Fitting a nanobody to a Bacillaceae peptidoglycan-binding protein

A lone phenylalanine sits among charged and polar neighbours at this largely helical site. The target is a peptidoglycan hydrolase-like protein with a peptidoglycan-binding domain, from Bacillaceae, and the binder is a nanobody. All structures and binding effects here are model predictions, not experimental findings.

Target sequence: MILRHGDRGKNVEQLQEDLLTLGENLPNYGADGHFGDETEAAVRSFQSRHNLHVDGVVGPETFGQIERLLAADEELYRVQVGAFSTRENAETIEEQLKNDGYDTYIVKG

Starting nanobody: EVQLVESGGGLVQAGGSLRLSCAASGSVDGYGSARWYRQAPGKQRELVASIRFSGKTEYVDSVKGRFTISRDNAENTLYLQMNSLKPEDTAVYYCWDASVIYYDDDYWGQGTQVTVSS

Co-folded model of the target and the binder:
Amino acid sequence: MILRHGDRGKNVEQLQEDLLTLGENLPNYGADGHFGDETEAAVRSFQSRHNLHVDGVVGPETFGQIERLLAADEELYRVQVGAFSTRENAETIEEQLKNDGYDTYIVKG
Amino acid sequence: EVQLVESGGGLVQAGGSLRLSCAASGSVDGYGSARWYRQAPGKQRELVASIRFSGKTEYVDSVKGRFTISRDNAENTLYLQMNSLKPEDTAVYYCWDASVIYYDDDYWGQGTQVTVSS
Repeated sequence: MILRHGDRGKNVEQLQEDLLTLGENLPNYGADGHFGDETEAAVRSFQSRHNLHVDGVVGPETFGQIERLLAADEELYRVQVGAFSTRENAETIEEQLKNDGYDTYIVKG
Repeated sequence: EVQLVESGGGLVQAGGSLRLSCAASGSVDGYGSARWYRQAPGKQRELVASIRFSGKTEYVDSVKGRFTISRDNAENTLYLQMNSLKPEDTAVYYCWDASVIYYDDDYWGQGTQVTVSS
């Protein structure tokens, strides 16, 4: 499968959602399922950041890098800052960390 | 040409179960997600569940714990197991698969009707 400028559909929508997740920008149209100038620019930026061939065209190598990066996000090294028997106690600590500029989230388990 | 065919819908009483199937024929890539959407009369089509090629699943809150999405990669078939059905689950259910190459950008199958009686 290859996606390029002028393509539309569910594959383009999925690509756009994945690019947003991986830190690219689609400021005007978002994940609208239409591969336009904005999407091509995001693809070129992604390819440049990840040392791929920068052609604005999404082929197997670019798709493979996207899937690899999305899989790596599930294998993050995590620092757990506490464990609490109530959500309220966990939220208190979360608020403190967010005020200090950290991104946080709470897991139950 | 790729075609997505939904099946397995029907009339069921509240608390019952149904298993939906979506068969895809044609070219499939190892990228993206397959999804179930539903559309109740007079409402917009909404996401119900998704599964990535990696196996990662996501669900809308209203179906968590009741519905299970799965995929048989060998048969290229997507499933939705629906348990503890409620009248508010009544809708036409559609599959969506970003790994499938389409000739029509806006292609949707006919869907499968699920009707849950109280």

Numbering runs sequentially along each chain, without an antibody scheme. Every substitution is in the binder, and each mutant is built on and compared with the running best, initially the starting nanobody.

What does Y107Q do in CDR3?

Prediction: The modelled interface improves, and Y107Q is kept. Either residue hydrogen-bonds to target K10 through its backbone. Binder A98 gains contact with target K10 and binder Y102 a backbone hydrogen bond to target N11, while binder D105 loses its salt bridge to target R8. Removing the ring may let the loop settle differently.

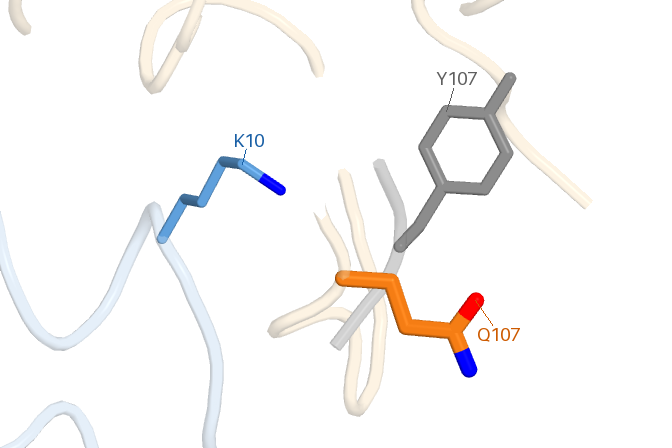
Y107Q beside target K10, with the old side chain gray, the new one orange and target residues blue. Dashes in these pictures mark polar contacts in a single prediction; the description keeps to bonds found in a majority of the models.

How does D29E/K56F, spanning CDR1 and CDR2, compare?

Prediction: It scores about level with the running best and is not kept. Binder E29 still touches target M1 but lacks the aspartate's hydrogen bond to that backbone. Binder F56 rests against target E74, which the lysine only grazed. A loss and a gain may cancel.

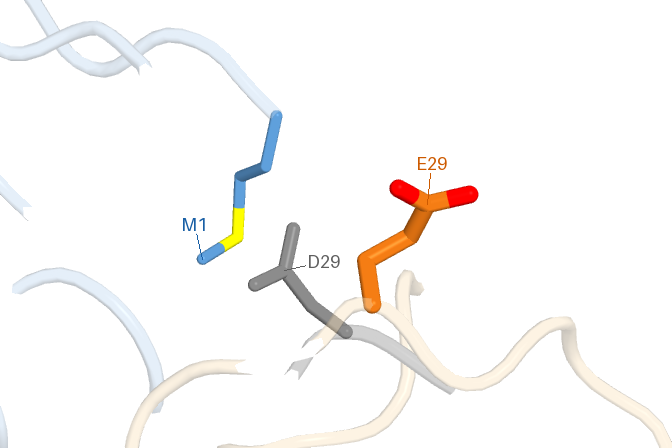
D29E beside target M1.

What follows from S33A/Q107Y?

Prediction: By the model, this mutant is less likely to bind, and it is dropped. In CDR1, alanine keeps the backbone hydrogen bond to target Q14 but loses the one from serine's hydroxyl. Binder W96, A98 and V100 lose contacts with target E13, K10 and N11, respectively. Restoring binder Y107 undoes an earlier gain, so the missing hydroxyl need not be the whole cause.

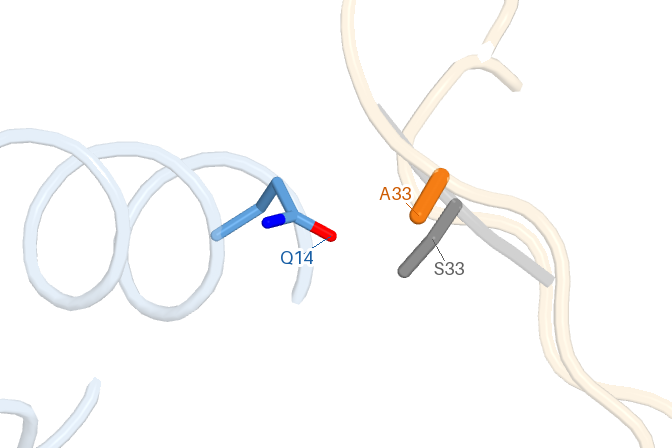
S33A beside target Q14.

What happens with Y31R/S33D in CDR1?

Prediction: The mutant scores far below the running best, with no reliable placement on the target. Binder Y31 had nestled among target Q14, L15, F63, I66 and E67 while hydrogen-bonding to D18. Arginine probably suits that partly hydrophobic patch poorly, and aspartate replaces the hydroxyl serving target Q14 with a charge near an acidic surface.

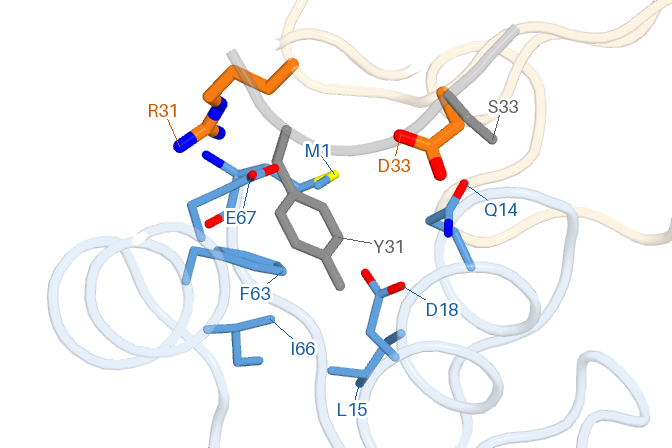
Y31R/S33D laid onto the earlier pose, with target Q14, D18, F63 and neighbours.

And A98N/D106Q in CDR3?

Prediction: The modelled interface deteriorates sharply, leaving the pose uncertain. Binder A98 had lain against target K10 and Q14, its backbone bonded to N11, so asparagine may crowd a tight spot. Binder D106 only brushed target K10, though neutralising it could remove some attraction.

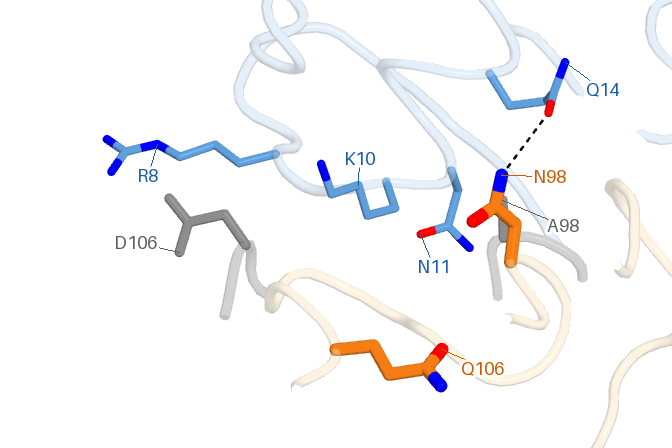
A98N/D106Q with target R8, K10, N11 and Q14.

How does D29W/D104W fare?

Prediction: It is much less likely to bind, by the model, which cannot place it reliably. Binder D29 had hydrogen-bonded to the backbone of target M1, and binder D104 had lain against target R8, bonded backbone to backbone. Bulky indoles may fit poorly against these loops, and they lack the carboxylates' attraction to positive groups.

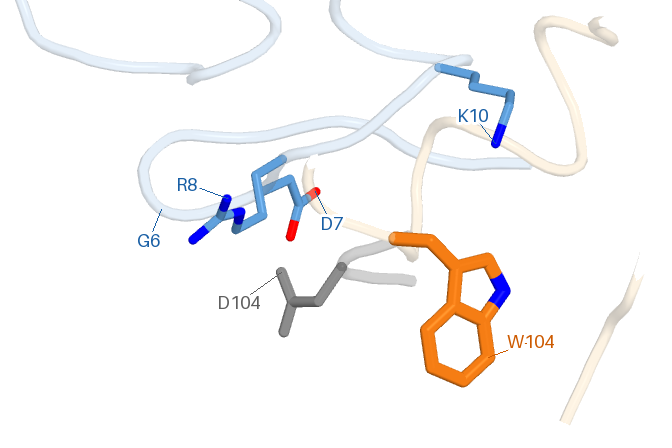
D104W laid onto the earlier pose, with target G6, D7, R8 and K10.

What comes of F53I/K56F in CDR2?

Prediction: This pair scores above the running best and joins Y107Q. Binder I53 lightly touches target E67, where phenylalanine had no lasting contact, and binder F56 again rests against target E74. Nonpolar groups can cover a glutamate's carbon stem, which may explain the gain, but neither substitution is tested alone.

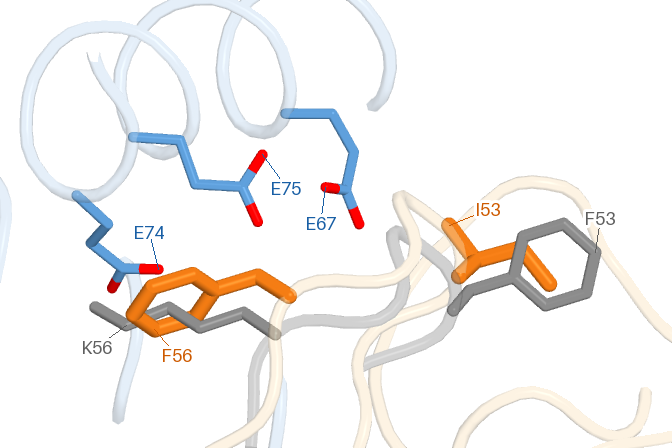
F53I/K56F with target E67, E74 and E75.

What is the effect of S99T/Y103D/Q107G in CDR3?

Prediction: The modelled interface improves, and all three are carried forward. Binder position 99 has no persistent target contact before or after, position 103 gives up a faint touch on target R8, and G107 retains the backbone hydrogen bond to target K10. These contacts do not explain the gain.

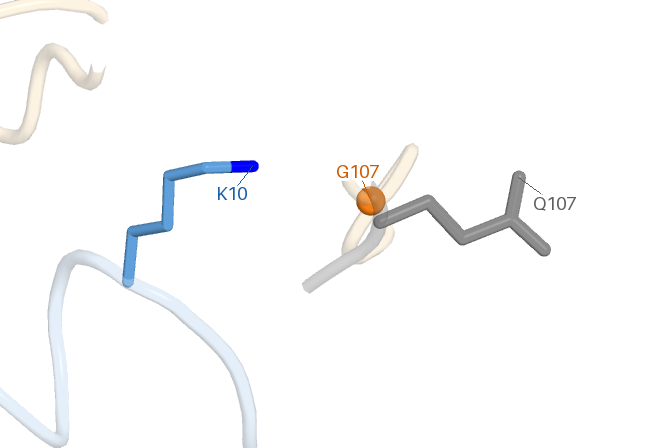
Q107G beside target K10.

Where does D29E/D104S land?

Prediction: It scores far below the running best and is discarded. Binder E29 loses the aspartate's hold on target M1, and binder A98 comes away from target K10. In this background neither residue at binder position 104 steadily meets the target, so any effect there is probably indirect.

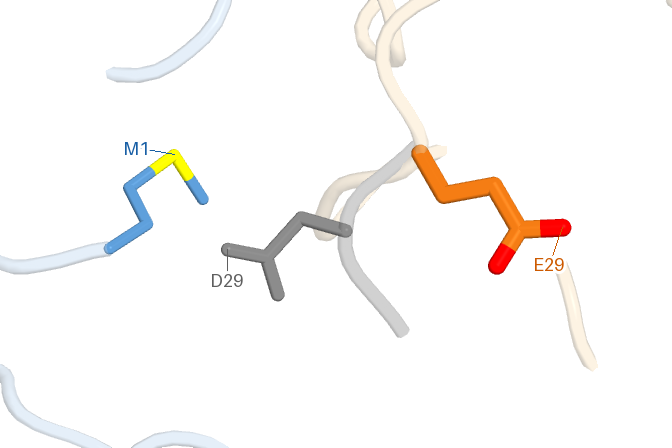
D29E beside target M1.

What about G30N/R52V, in CDR1 and CDR2?

Prediction: By the model, binding becomes far less likely, and no dependable pose emerges. Binder R52 had formed salt bridges with target D18 and E67, which valine cannot supply. That is a plausible cause, although replacing binder G30, which only skimmed target E67, may also strain CDR1.

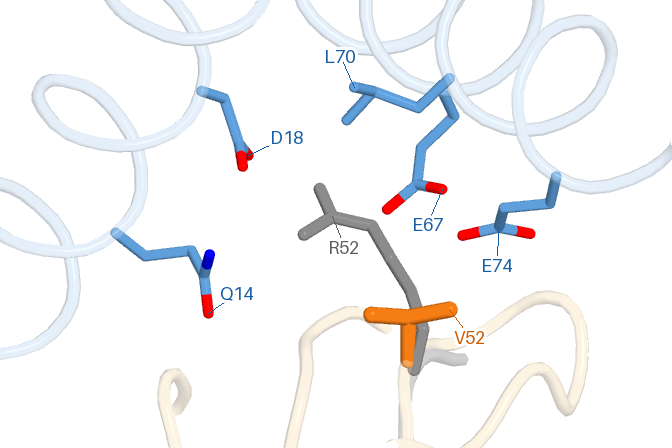
R52V laid onto the earlier pose, with target D18, E67 and neighbours.

How does D29E/I101K, in CDR1 and CDR3, perform?

Prediction: This mutant is more likely to bind, by the model, and becomes the running best. Here binder E29 preserves both the contact with target M1 and the hydrogen bond to its backbone. Binder K101 merely grazes target M1 and N11, whereas isoleucine leaned on M1. The contacts leave the gain unexplained, and D29E's mixed outcomes suggest that its companions matter.

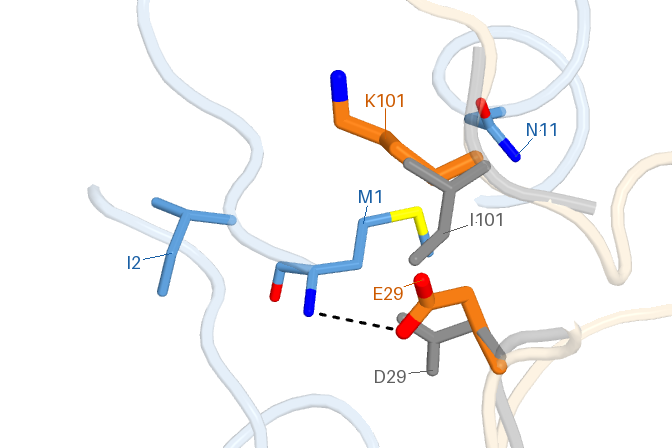
D29E/I101K with target M1, I2 and N11.

What does G32P/I53M do to CDR1 and CDR2?

Prediction: The modelled interface deteriorates badly. Proline touches target F63 but, lacking a backbone NH, loses glycine's hydrogen bond to target E67. Methionine gives up isoleucine's contact with that glutamate. Binder Y31 trades target I66 and E67 for new contacts with N11 and D18, and binder E29 loses its bond to target M1, suggesting that CDR1 shifts out of place.

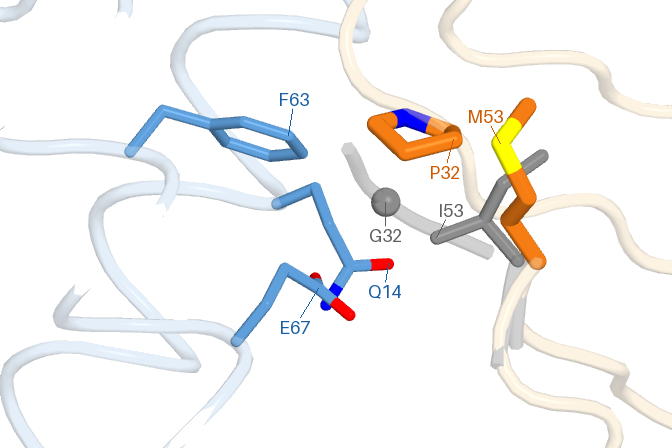
G32P/I53M with target Q14, F63 and E67.

How does the model treat Y31W/K101F?

Prediction: It scores far below the running best, and its position on the target is unresolved. Tryptophan remains aromatic but is larger and lacks the hydroxyl that binder Y31 offered target D18. Binder K101 had only slight contact with target M1 and N11, making position 31 the likelier, though unproven, cause.

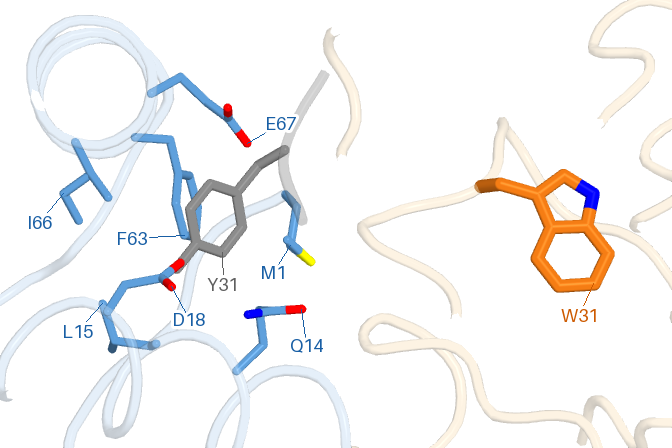
Y31W laid onto the earlier pose, with target D18, F63, I66 and neighbours.

What results from R35L/F56E/Y102W, across all three CDRs?

Prediction: The mutant is far less likely to bind, by the model, and finds no convincing pose. Leucine cannot make binder R35's salt bridge to target E17. Glutamate puts a like charge where binder F56 met target E74, and tryptophan enlarges the ring that lay against target K10. Any of these could contribute.

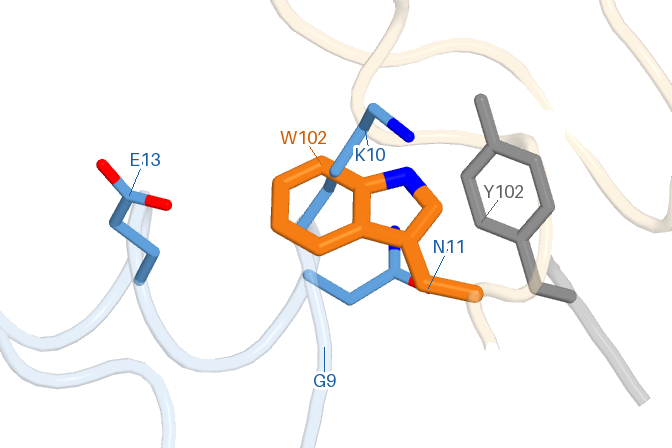
Y102W laid onto the earlier pose, with target G9, K10, N11 and E13.

What happens with R52K/D105H, in CDR2 and CDR3?

Prediction: The modelled interface deteriorates greatly, with no trustworthy placement. Lysine keeps the charge but lacks the broad guanidinium with which binder R52 bridged target D18 and E67, so shape may matter too. Histidine also removes binder D105's negative charge, which sat at the fringe of target R8 and G9.

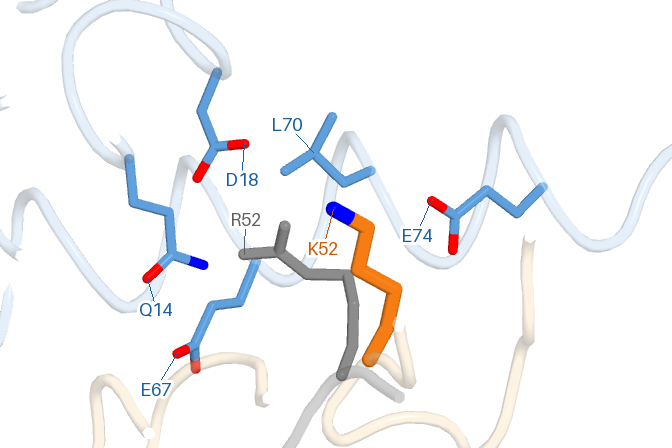
R52K with target D18, E67 and neighbours.

How does G32Q/S33E/F56W compare?

Prediction: It scores far below the running best, and the model cannot settle on a pose. Binder G32 and S33 had brought the CDR1 backbone within bonding distance of target E67 and Q14, where longer side chains probably lack room. Tryptophan also replaces the smaller ring against target E74, with an effect that cannot be separated.

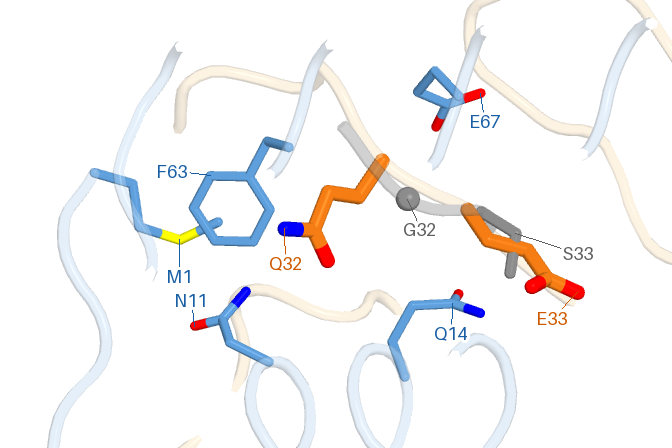
G32Q/S33E laid onto the earlier pose, with target Q14, F63, E67 and neighbours.

The overall best carries D29E/F53I/K56F/S99T/I101K/Y103D/Y107G. It scores far above the start, and its predicted interface is confident.

Final nanobody: EVQLVESGGGLVQAGGSLRLSCAASGSVEGYGSARWYRQAPGKQRELVASIRISGFTEYVDSVKGRFTISRDNAENTLYLQMNSLKPEDTAVYYCWDATVKYDDDDGWGQGTQVTVSS

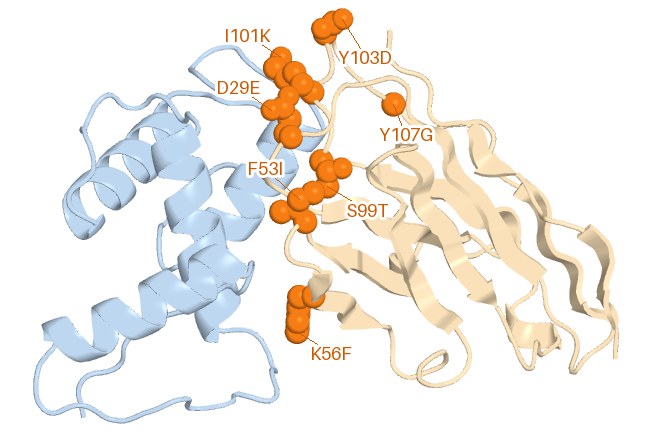
The whole final complex, target pale blue and binder pale orange, with side chains that differ from the start as orange spheres.

What, then, does this target want from a binder?

The predictions favor a tyrosine at binder position 31, covering target L15, F63 and I66 and bonding to D18, followed by small G32 and S33 to reach target E67 and Q14. They favor arginines at binder positions 35 and 52, facing target E17, D18 and E67. Nonpolar binder I53 and F56 suit target E67 and E74, and an acid at binder position 29 can hold the backbone of target M1.

In CDR3, the favored design sets binder W96, a small A98 and Y102 against target K10, with D106 supplying a salt bridge. Backbone bonds run from binder A98 and V100 to target N11, and from binder position 107, where glutamine or glycine serves, to target K10.

Most substitutions come in groups, so individual preferences remain inferences. With that caution, the predictions argue against added bulk at binder positions 31 to 33 and 98, replacing either arginine, stripping the acids from binder positions 104 to 106, and placing negative charge opposite the target's acidic helix faces.